The target is a STAS-like domain-containing protein from Alteromonadales, and the sequence shown may be one domain of it. Its site combines loops bearing aromatic, charged and glycine residues with parts of neighbouring helices.

Target sequence: MSEGIMEYKINLAKDFSEFPFGRYKDTDGEFTGEAFREDHLRPILIKIKSEDTLLIDLADVAIGIGSSFLNESFAGAVKKGYIDKESFLKILKIKCDDDLYEKEIKEYIIDATMNKNARS

Starting design, a 94-residue minibinder: SKIEKLKEFFEKVIELIRKIKSEEDVEKLAELINSEKLSPAVRKFADIFLEILFKLFAKGGEKLEEYLQDAIDDFIYFMKKGRKKELKALAKEQ

Modelled complex:
């Protein structure tokens, strides 16, 4: 294993899509929360350690990011068991201009483990 | 004024989105959106949403209503953000 602390980085617009939208691949297309979770978050989250960080840069998306995308990608990672919520909140950093996306994402992560119905 | 007309356009778009119940409604929405010159980013996003809406009605199924409501909620959010972007651009031009 690497001896140092890892600082993982994903730029949503550049690494995935300038136009992320929707929840499920089957109904909403290829640039959905499910796709981002499975193709970009999962490979990092299953190997990330407590001292590492994951920076998600949201600044370059063309318009914005809908709540269904954020919930399915970030809360979905907790629901799928790729990472527990406390670990996720510790390692996750959100880079965003003027939006409240970081607060929204963290609320979805927290609610994913507090709800009886983990689907939300 | 151009600003007032653009505001009215987005209000009409958002109103039609809220009332979508059929593919015919999506066609009417597409016609309205195509009647206005929008920035490339807002145009691209509107086209993505329209394509998704057409696909949802074409596929149908037991979860159509659930998926439709998710798309409508997101589409309204994006149209409001697109409105802010277009109005800022127009005001700067003035």
């Amino acid at each position: 294993m690497s001896e140092g602390i890892m600082e993982y980085k994903i730029n949503l617009a550049k690494d995935f899509s300038e136009f992320p939208f929707g929840r499920y691949k089957d109904t909403d297309g290829e640039f959905t929360g499910e796709a981002f979770r499975e193709d970009h978050l999962r490979p990092i989250l299953i190997k990330i350690k407590s001292e590492d960080t994951l920076l998600i840069d949201l600044a370059d998306v063309a318009i914005g990011i809908g709540s269904s995308f954020l919930n399915e990608s970030f809360a979905g990672a907790v629901k799928k068991g790729y990472i527990d919520k406390e670990s996720f909140l510790k390692i996750l950093k959100i880079k965003c201009d003027d939006d409240l996306y970081e607060k929204e994402i963290k609320e979805y992560i927290i609610d994913a483990t507090m709800n009886k119905n983990a689907r939300s | 004024s151009k600003i007032e007309k653009l505001k009215e356009f987005f209000e009409k778009v958002i109103e039609l989105i809220r009332k979508i119940k059929s593919e015919e409604d999506v066609e009417k929405l597409a016609e309205l959106i195509n009647s206005e010159k929008l920035s490339p980013a807002v145009r691209k996003f509107a086209d993505i949403f329209l394509e998704i809406l057409f696909k949802l009605f074409a596929k149908g199924g037991e979860k159509l209503e659930e998926y439709l409501q998710d798309a409508i909620d997101d589409f309204i959010y994006f149209m409001k953000k697109g409105r802010k972007k277009e109005l800022k651009a127009l005001a700067k031009e003035q």

Every structure and every effect on binding described here is computed, not measured.

At the start, binder helix 3 lies against the target's Phe19 and Phe21, while helix 4 follows the target loop from Ile63 to Gly66. Substitutions always refer to the binder. Each mutant is compared with the baseline, the best design so far.

Once Asp74Tyr and Phe78Leu are introduced, the predicted interaction weakens sharply. In helix 4, Asp74 hydrogen-bonds to target Ser68, and Phe78 covers target Phe21 and the Ile63 loop. The mutant cannot be placed reliably on the target, so its contacts are unknown and neither substitution can be singled out.

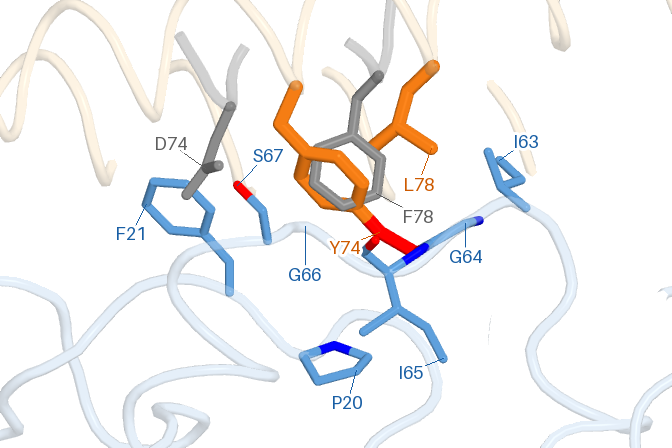
Asp74Tyr and Phe78Leu near target Phe21 and Ile63 to Ser67, with old side chains gray, new ones orange and target residues blue. Dashes in these pictures mark polar contacts in a single prediction; the text goes by what most predictions agree on, which may be fewer bonds.

For Tyr77Leu, the computed verdict is strongly detrimental. Tyr77, in helix 4, rests on target Ile65 and Gly66 and hydrogen-bonds to target Tyr101. Leucine cannot make that bond, which may matter in this background, but no dependable complex emerges to show it.

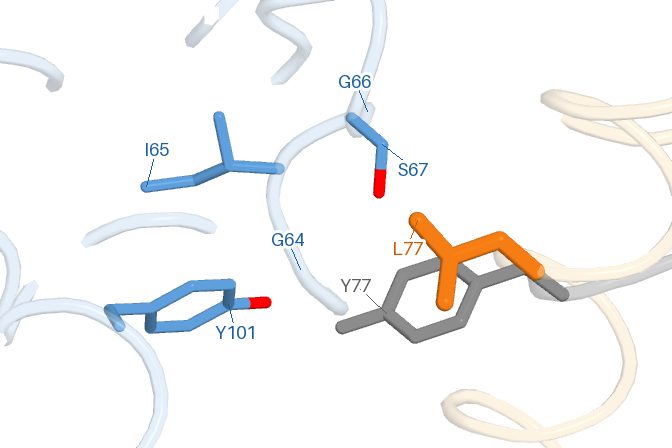
Tyr77Leu beside target Gly64 to Ser67 and Tyr101.

Versus the baseline, the mutant with Phe45Tyr, Tyr67Ser and Lys81Arg is predicted to bind better. In helix 3, Tyr45 keeps the contacts with target Phe19 and Ile63, adds Phe21 and hydrogen-bonds to the Pro20 backbone. In helix 4, Arg81 adds a hydrogen bond to the backbone of target Ile63, while binder Ser67 gives up tyrosine's contacts with target Tyr24 and Thr27. The new bonds plausibly outweigh that loss, and all three substitutions are carried forward.

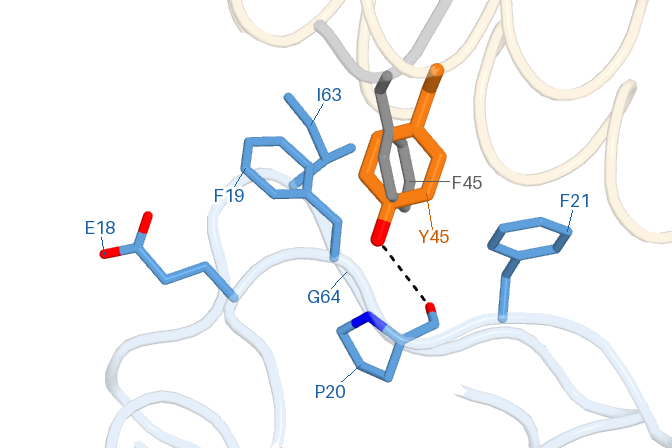
Phe45Tyr among target Phe19, Pro20, Phe21 and Ile63.

The Lys44Val, Tyr77Val and Arg81Tyr mutant is expected to bind much worse. It alters Lys44, which leans on target Phe19 from helix 3, and removes the groups that hydrogen-bond to target Tyr101 and Ile63. Its position on the target is too uncertain to reveal which change matters.

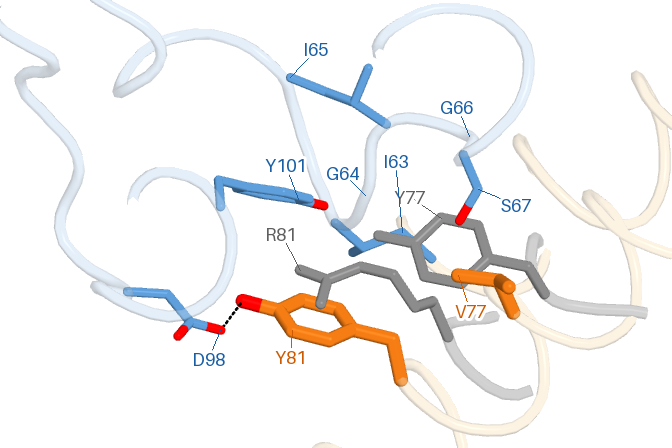
Arg81Tyr and Tyr77Val near target Ile63 to Ser67, Asp98 and Tyr101.

With Tyr45Leu and Phe78Ile, the modelled interaction strengthens. Leu45 still meets target Phe19 and Ile63 but loses Phe21 and the Pro20 bond. Ile78 trades target Ile65 and Gly66 for Phe21, and binder Asp74 gains a hydrogen bond to the backbone of target Ser68. Smaller hydrophobic side chains may let the helices settle more snugly. Both join the baseline.

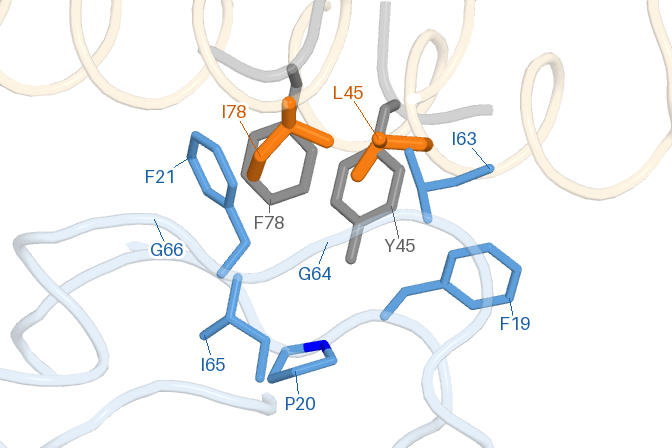
Phe78Ile and Tyr45Leu near target Phe19, Phe21 and Ile63 to Gly66.

Lys85Tyr is computed to be detrimental. Lys85, in helix 4, touches target Ile63 and hydrogen-bonds to the Ala62 backbone, and tyrosine keeps only the former. Binder Ile52 and Phe75 also lose target Phe21, so the cost may come from a wider disturbance.

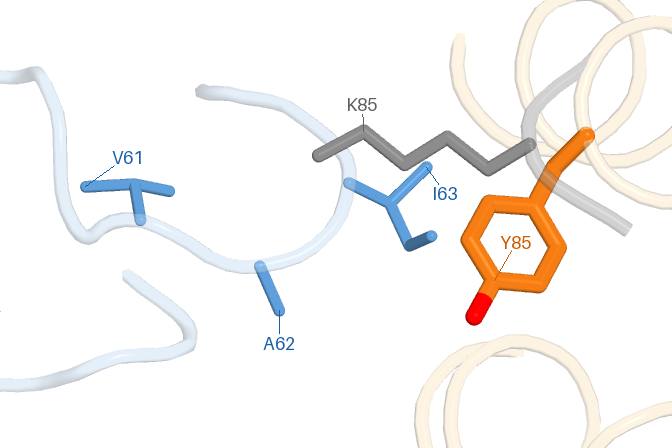
Lys85Tyr beside target Val61, Ala62 and Ile63.

Against the baseline, Lys59Arg with Asp74Asn is predicted to bind worse. Arg59, in helix 3, turns a glancing contact into a hydrogen bond with the backbone of target Asp26. Asn74 preserves aspartate's bonds to target Ser67 and Ser68, but a neutral amide usually accepts such bonds less strongly than a carboxylate. That may contribute, as may the loss of the bond from binder Arg81 to target Ile63.

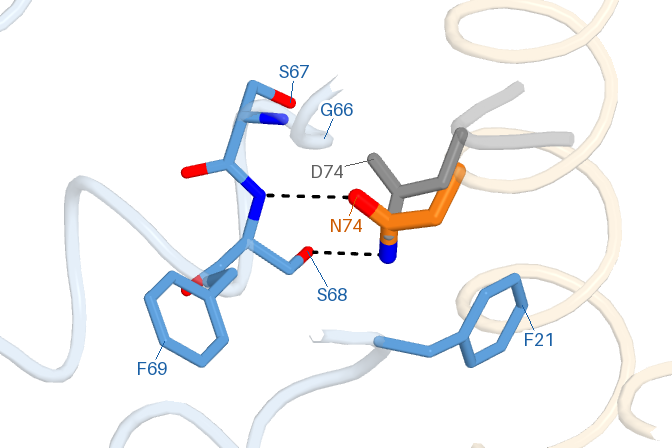
Asp74Asn near target Phe21 and Gly66 to Phe69.

The Ala41Ser, Lys44Leu and Asp70Met mutant is expected to bind far worse. Ala41 and Lys44 both contact target Phe19 from helix 3, whereas Asp70, in helix 4, only grazes target Ser68. No trustworthy arrangement is found for the mutant, leaving the cause open.

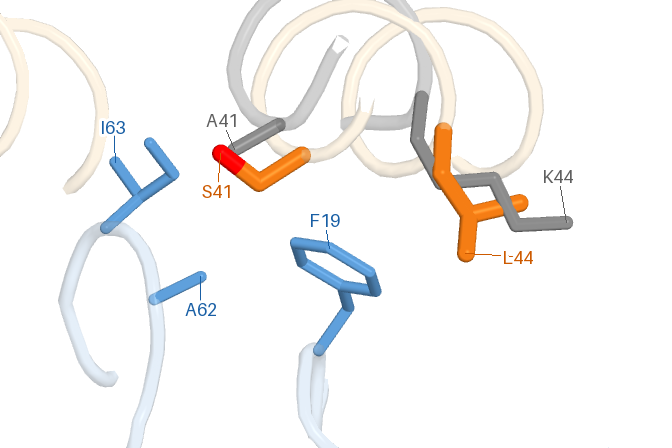
Ala41Ser and Lys44Leu near target Phe19, Ala62 and Ile63.

Once Asp74Leu, Tyr77Lys and Gly82Pro are introduced, the predicted interaction weakens greatly. Leu74 cannot hydrogen-bond to target Ser67 and Ser68, and Pro82 loses glycine's faint contact with target Ile63 while putting a helix breaker into helix 4. Lys77 gains a salt bridge with target Glu104, but the binder shifts, bringing its Asp70 near the like-charged target Asp28. An attractive new contact evidently need not rescue a displaced interface.

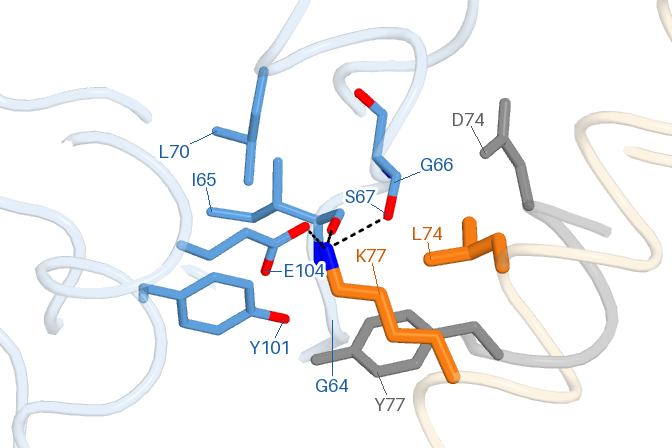
Asp74Leu and Tyr77Lys near target Gly64 to Ser67, Tyr101 and Glu104.

For Lys44Phe, Asp74Thr and Lys85Ser, the computed verdict is heavily unfavorable. Threonine lacks the carboxylate that engages target Ser67 and Ser68, serine is probably too short to reach target Ala62, and phenylalanine adds bulk beside target Phe19. These remain suspicions, since the model settles on no clear binding mode.

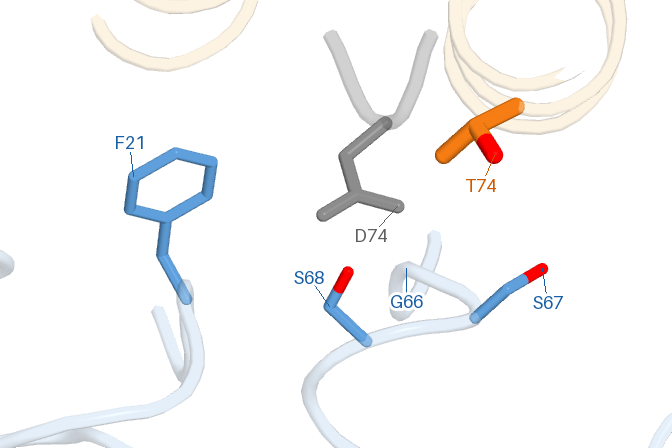
Asp74Thr near target Phe21, Gly66, Ser67 and Ser68.

Relative to the baseline, Ile48Trp with Ile78Val is predicted to bind much worse. Ile48, in helix 3, touches target Phe19, and Ile78 touches target Phe21, Ile63 and Gly64. Tryptophan could crowd the first spot and valine underfill the second, though there is no reliable structure to confirm either.

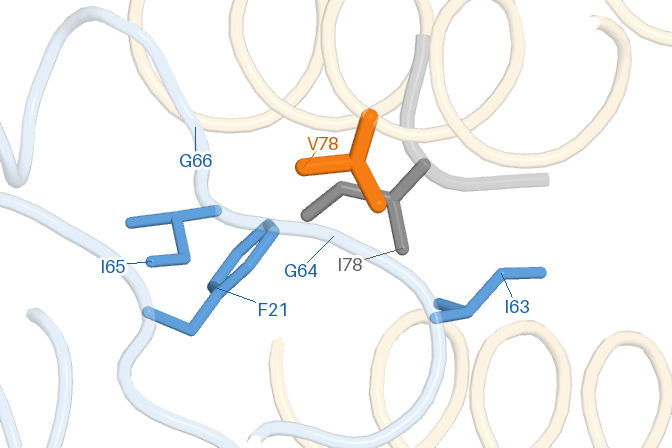
Ile78Val near target Phe21 and Ile63 to Gly66.

The Ala41Asn, Tyr77Gly and Lys85Leu mutant is expected to bind about equally well. Asn41 extends from target Phe19 to Ala62 and Ile63, Gly77 loses hold of target Ile65 and Tyr101, and Leu85 drops the bond to target Ala62. Gains may offset losses, or Tyr77 may matter less in this background. The baseline stays as it is.

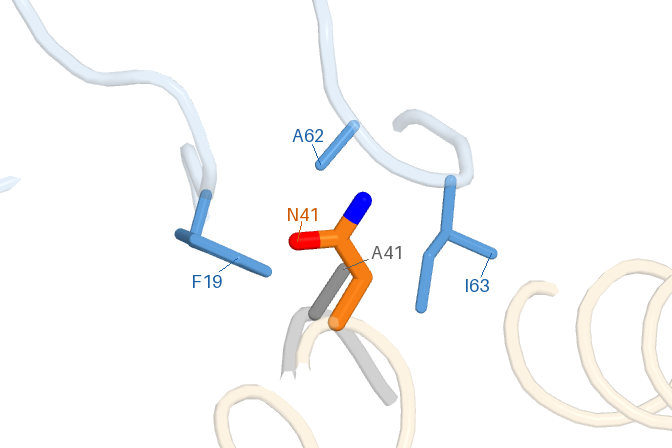
Ala41Asn beside target Phe19, Ala62 and Ile63.

When Tyr77Leu is introduced into the present baseline, the modelled interaction strengthens. Leucine gives up target Ile65 and Tyr101 and lies against Gly66 and Ser67. Binder Arg81 switches its backbone hydrogen bond from target Ile63 to Ile65 and gains a salt bridge with Glu104, perhaps using room vacated by the ring. The same substitution fared very badly in the starting design, so its value depends on its surroundings. Leu77 is carried forward.

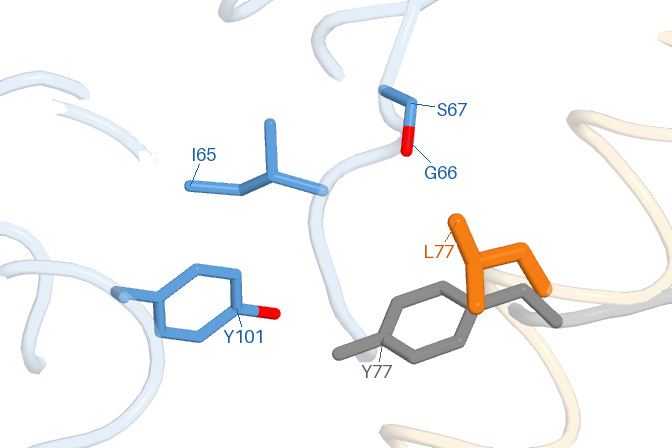
Tyr77Leu beside target Ile65, Gly66, Ser67 and Tyr101.

Phe49Tyr is computed to be severely detrimental. In helix 3, Phe49 only brushes target Phe21, and tyrosine makes fuller contact while binder Leu45 loses that ring. The contacts do not explain so large a drop, though burying a hydroxyl without a partner could be costly.

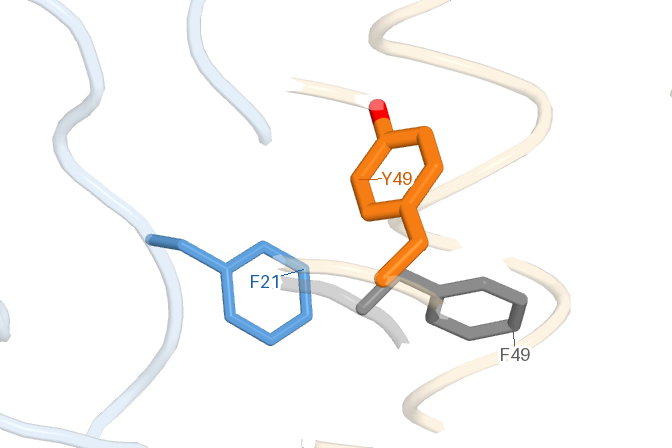
Phe49Tyr beside target Phe21.

Versus the baseline, Arg81Tyr is predicted to bind worse. Arginine's bond to target Ile65, contact with Tyr101 and salt bridge with Glu104 give way to a contact with Ile63. Binder Leu77 also loses target Gly66 and Ser67. In this position the ring seems to return less than the arginine supplied.

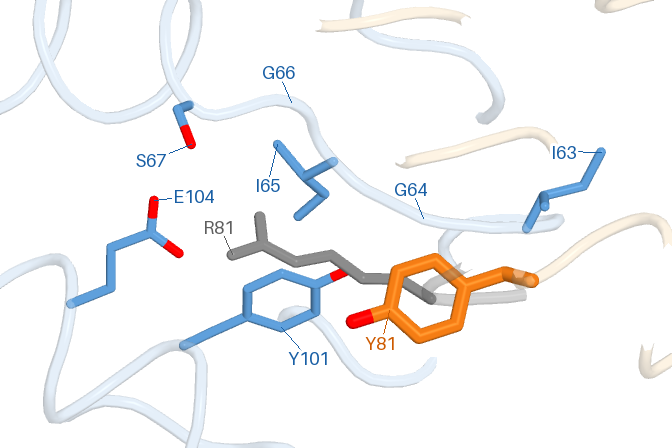
Arg81Tyr near target Ile63 to Ser67, Tyr101 and Glu104.

The Ile52Met, Lys63Arg and Arg81Tyr mutant is expected to bind far better. Met52, in helix 3, retains isoleucine's contacts with target Phe21 and Asp28. In the binder's loop, where Lys63 had no lasting partner, Arg63 lies against target Tyr24 and forms a salt bridge with Asp26. Tyr81 now sits among target Gly64, Cys96, Leu100 and Tyr101, a patch suited to an aromatic ring. Since Arg81Tyr alone was unfavorable, the gain seems to need one or both companions. All three enter the baseline.

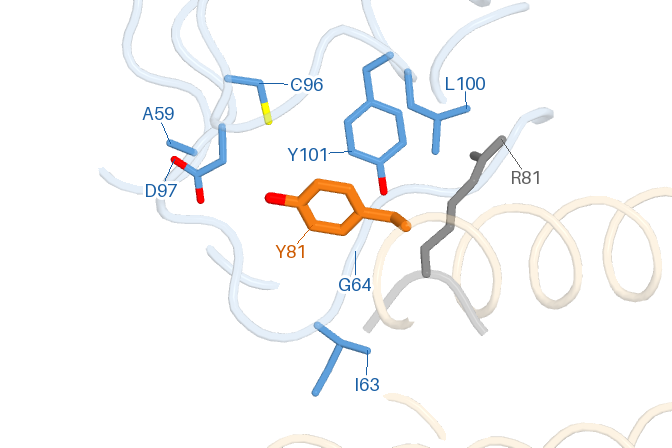
Arg81Tyr among target Gly64, Cys96, Leu100 and Tyr101.

Once Gln69Ser and Asp73Asn are introduced, the predicted interaction weakens markedly. Both lie in helix 4, where Gln69 has no consistent target partner and Asp73 only skims target Ser67, and neither replacement engages the target. Binder Lys55 and Leu56 lose target Thr27, and binder Asp70 loses target Arg23. The effect appears indirect, and the local contacts do not account for it.

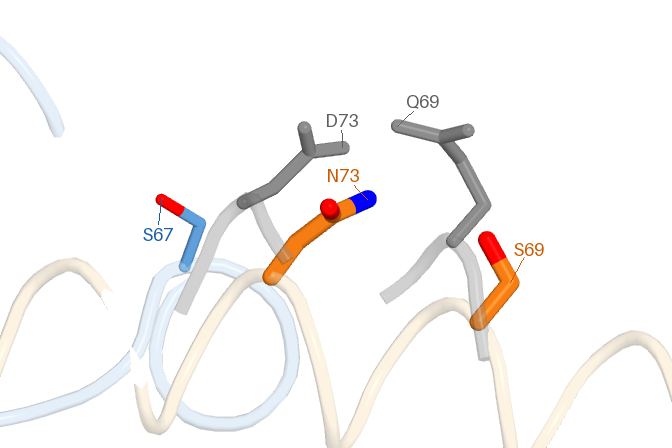
Asp73Asn and Gln69Ser near target Ser67.

The best design overall is the baseline established by Ile52Met, Lys63Arg and Arg81Tyr. Relative to the start it carries Phe45Leu, Ile52Met, Lys63Arg, Tyr67Ser, Tyr77Leu, Phe78Ile and Lys81Tyr. It is predicted to bind far better, with a confidently modelled interface.

Final sequence: SKIEKLKEFFEKVIELIRKIKSEEDVEKLAELINSEKLSPAVRKLADIFLEMLFKLFAKGGERLEESLQDAIDDFILIMKYGRKKELKALAKEQ

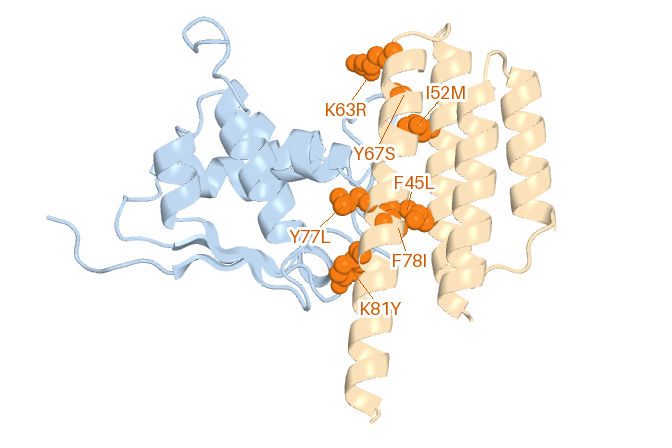
The whole final complex, with the target pale blue, the binder pale orange and side chains that differ from the start as orange spheres.

The predictions favor a binder that covers the target's Phe19, Phe21 and Ile63 to Gly66 loop with moderately sized hydrophobic side chains: Leu45, Ile48, Phe49, Met52 and Ile78. They favor aspartate at binder position 74, hydrogen-bonded to target Ser67 and Ser68. Every mutant that replaced it fared worse, although each carried other substitutions too.

Around this core, the models favor binder Leu77 and Tyr81 against target Leu100 and Tyr101, but only in a suitable background. At the charged edge they favor complementary partners, with binder Lys59 and Arg63 facing target Asp26, and binder Asp70 facing target Arg23.

The clearest substitutions to avoid are tyrosine at binder positions 49 and 85, each unfavorable alone. Replacing Lys44, enlarging Ile48 while shrinking Ile78, putting proline into helix 4, and changing Gln69 together with Asp73 are also suspect, though these were tested only in combinations.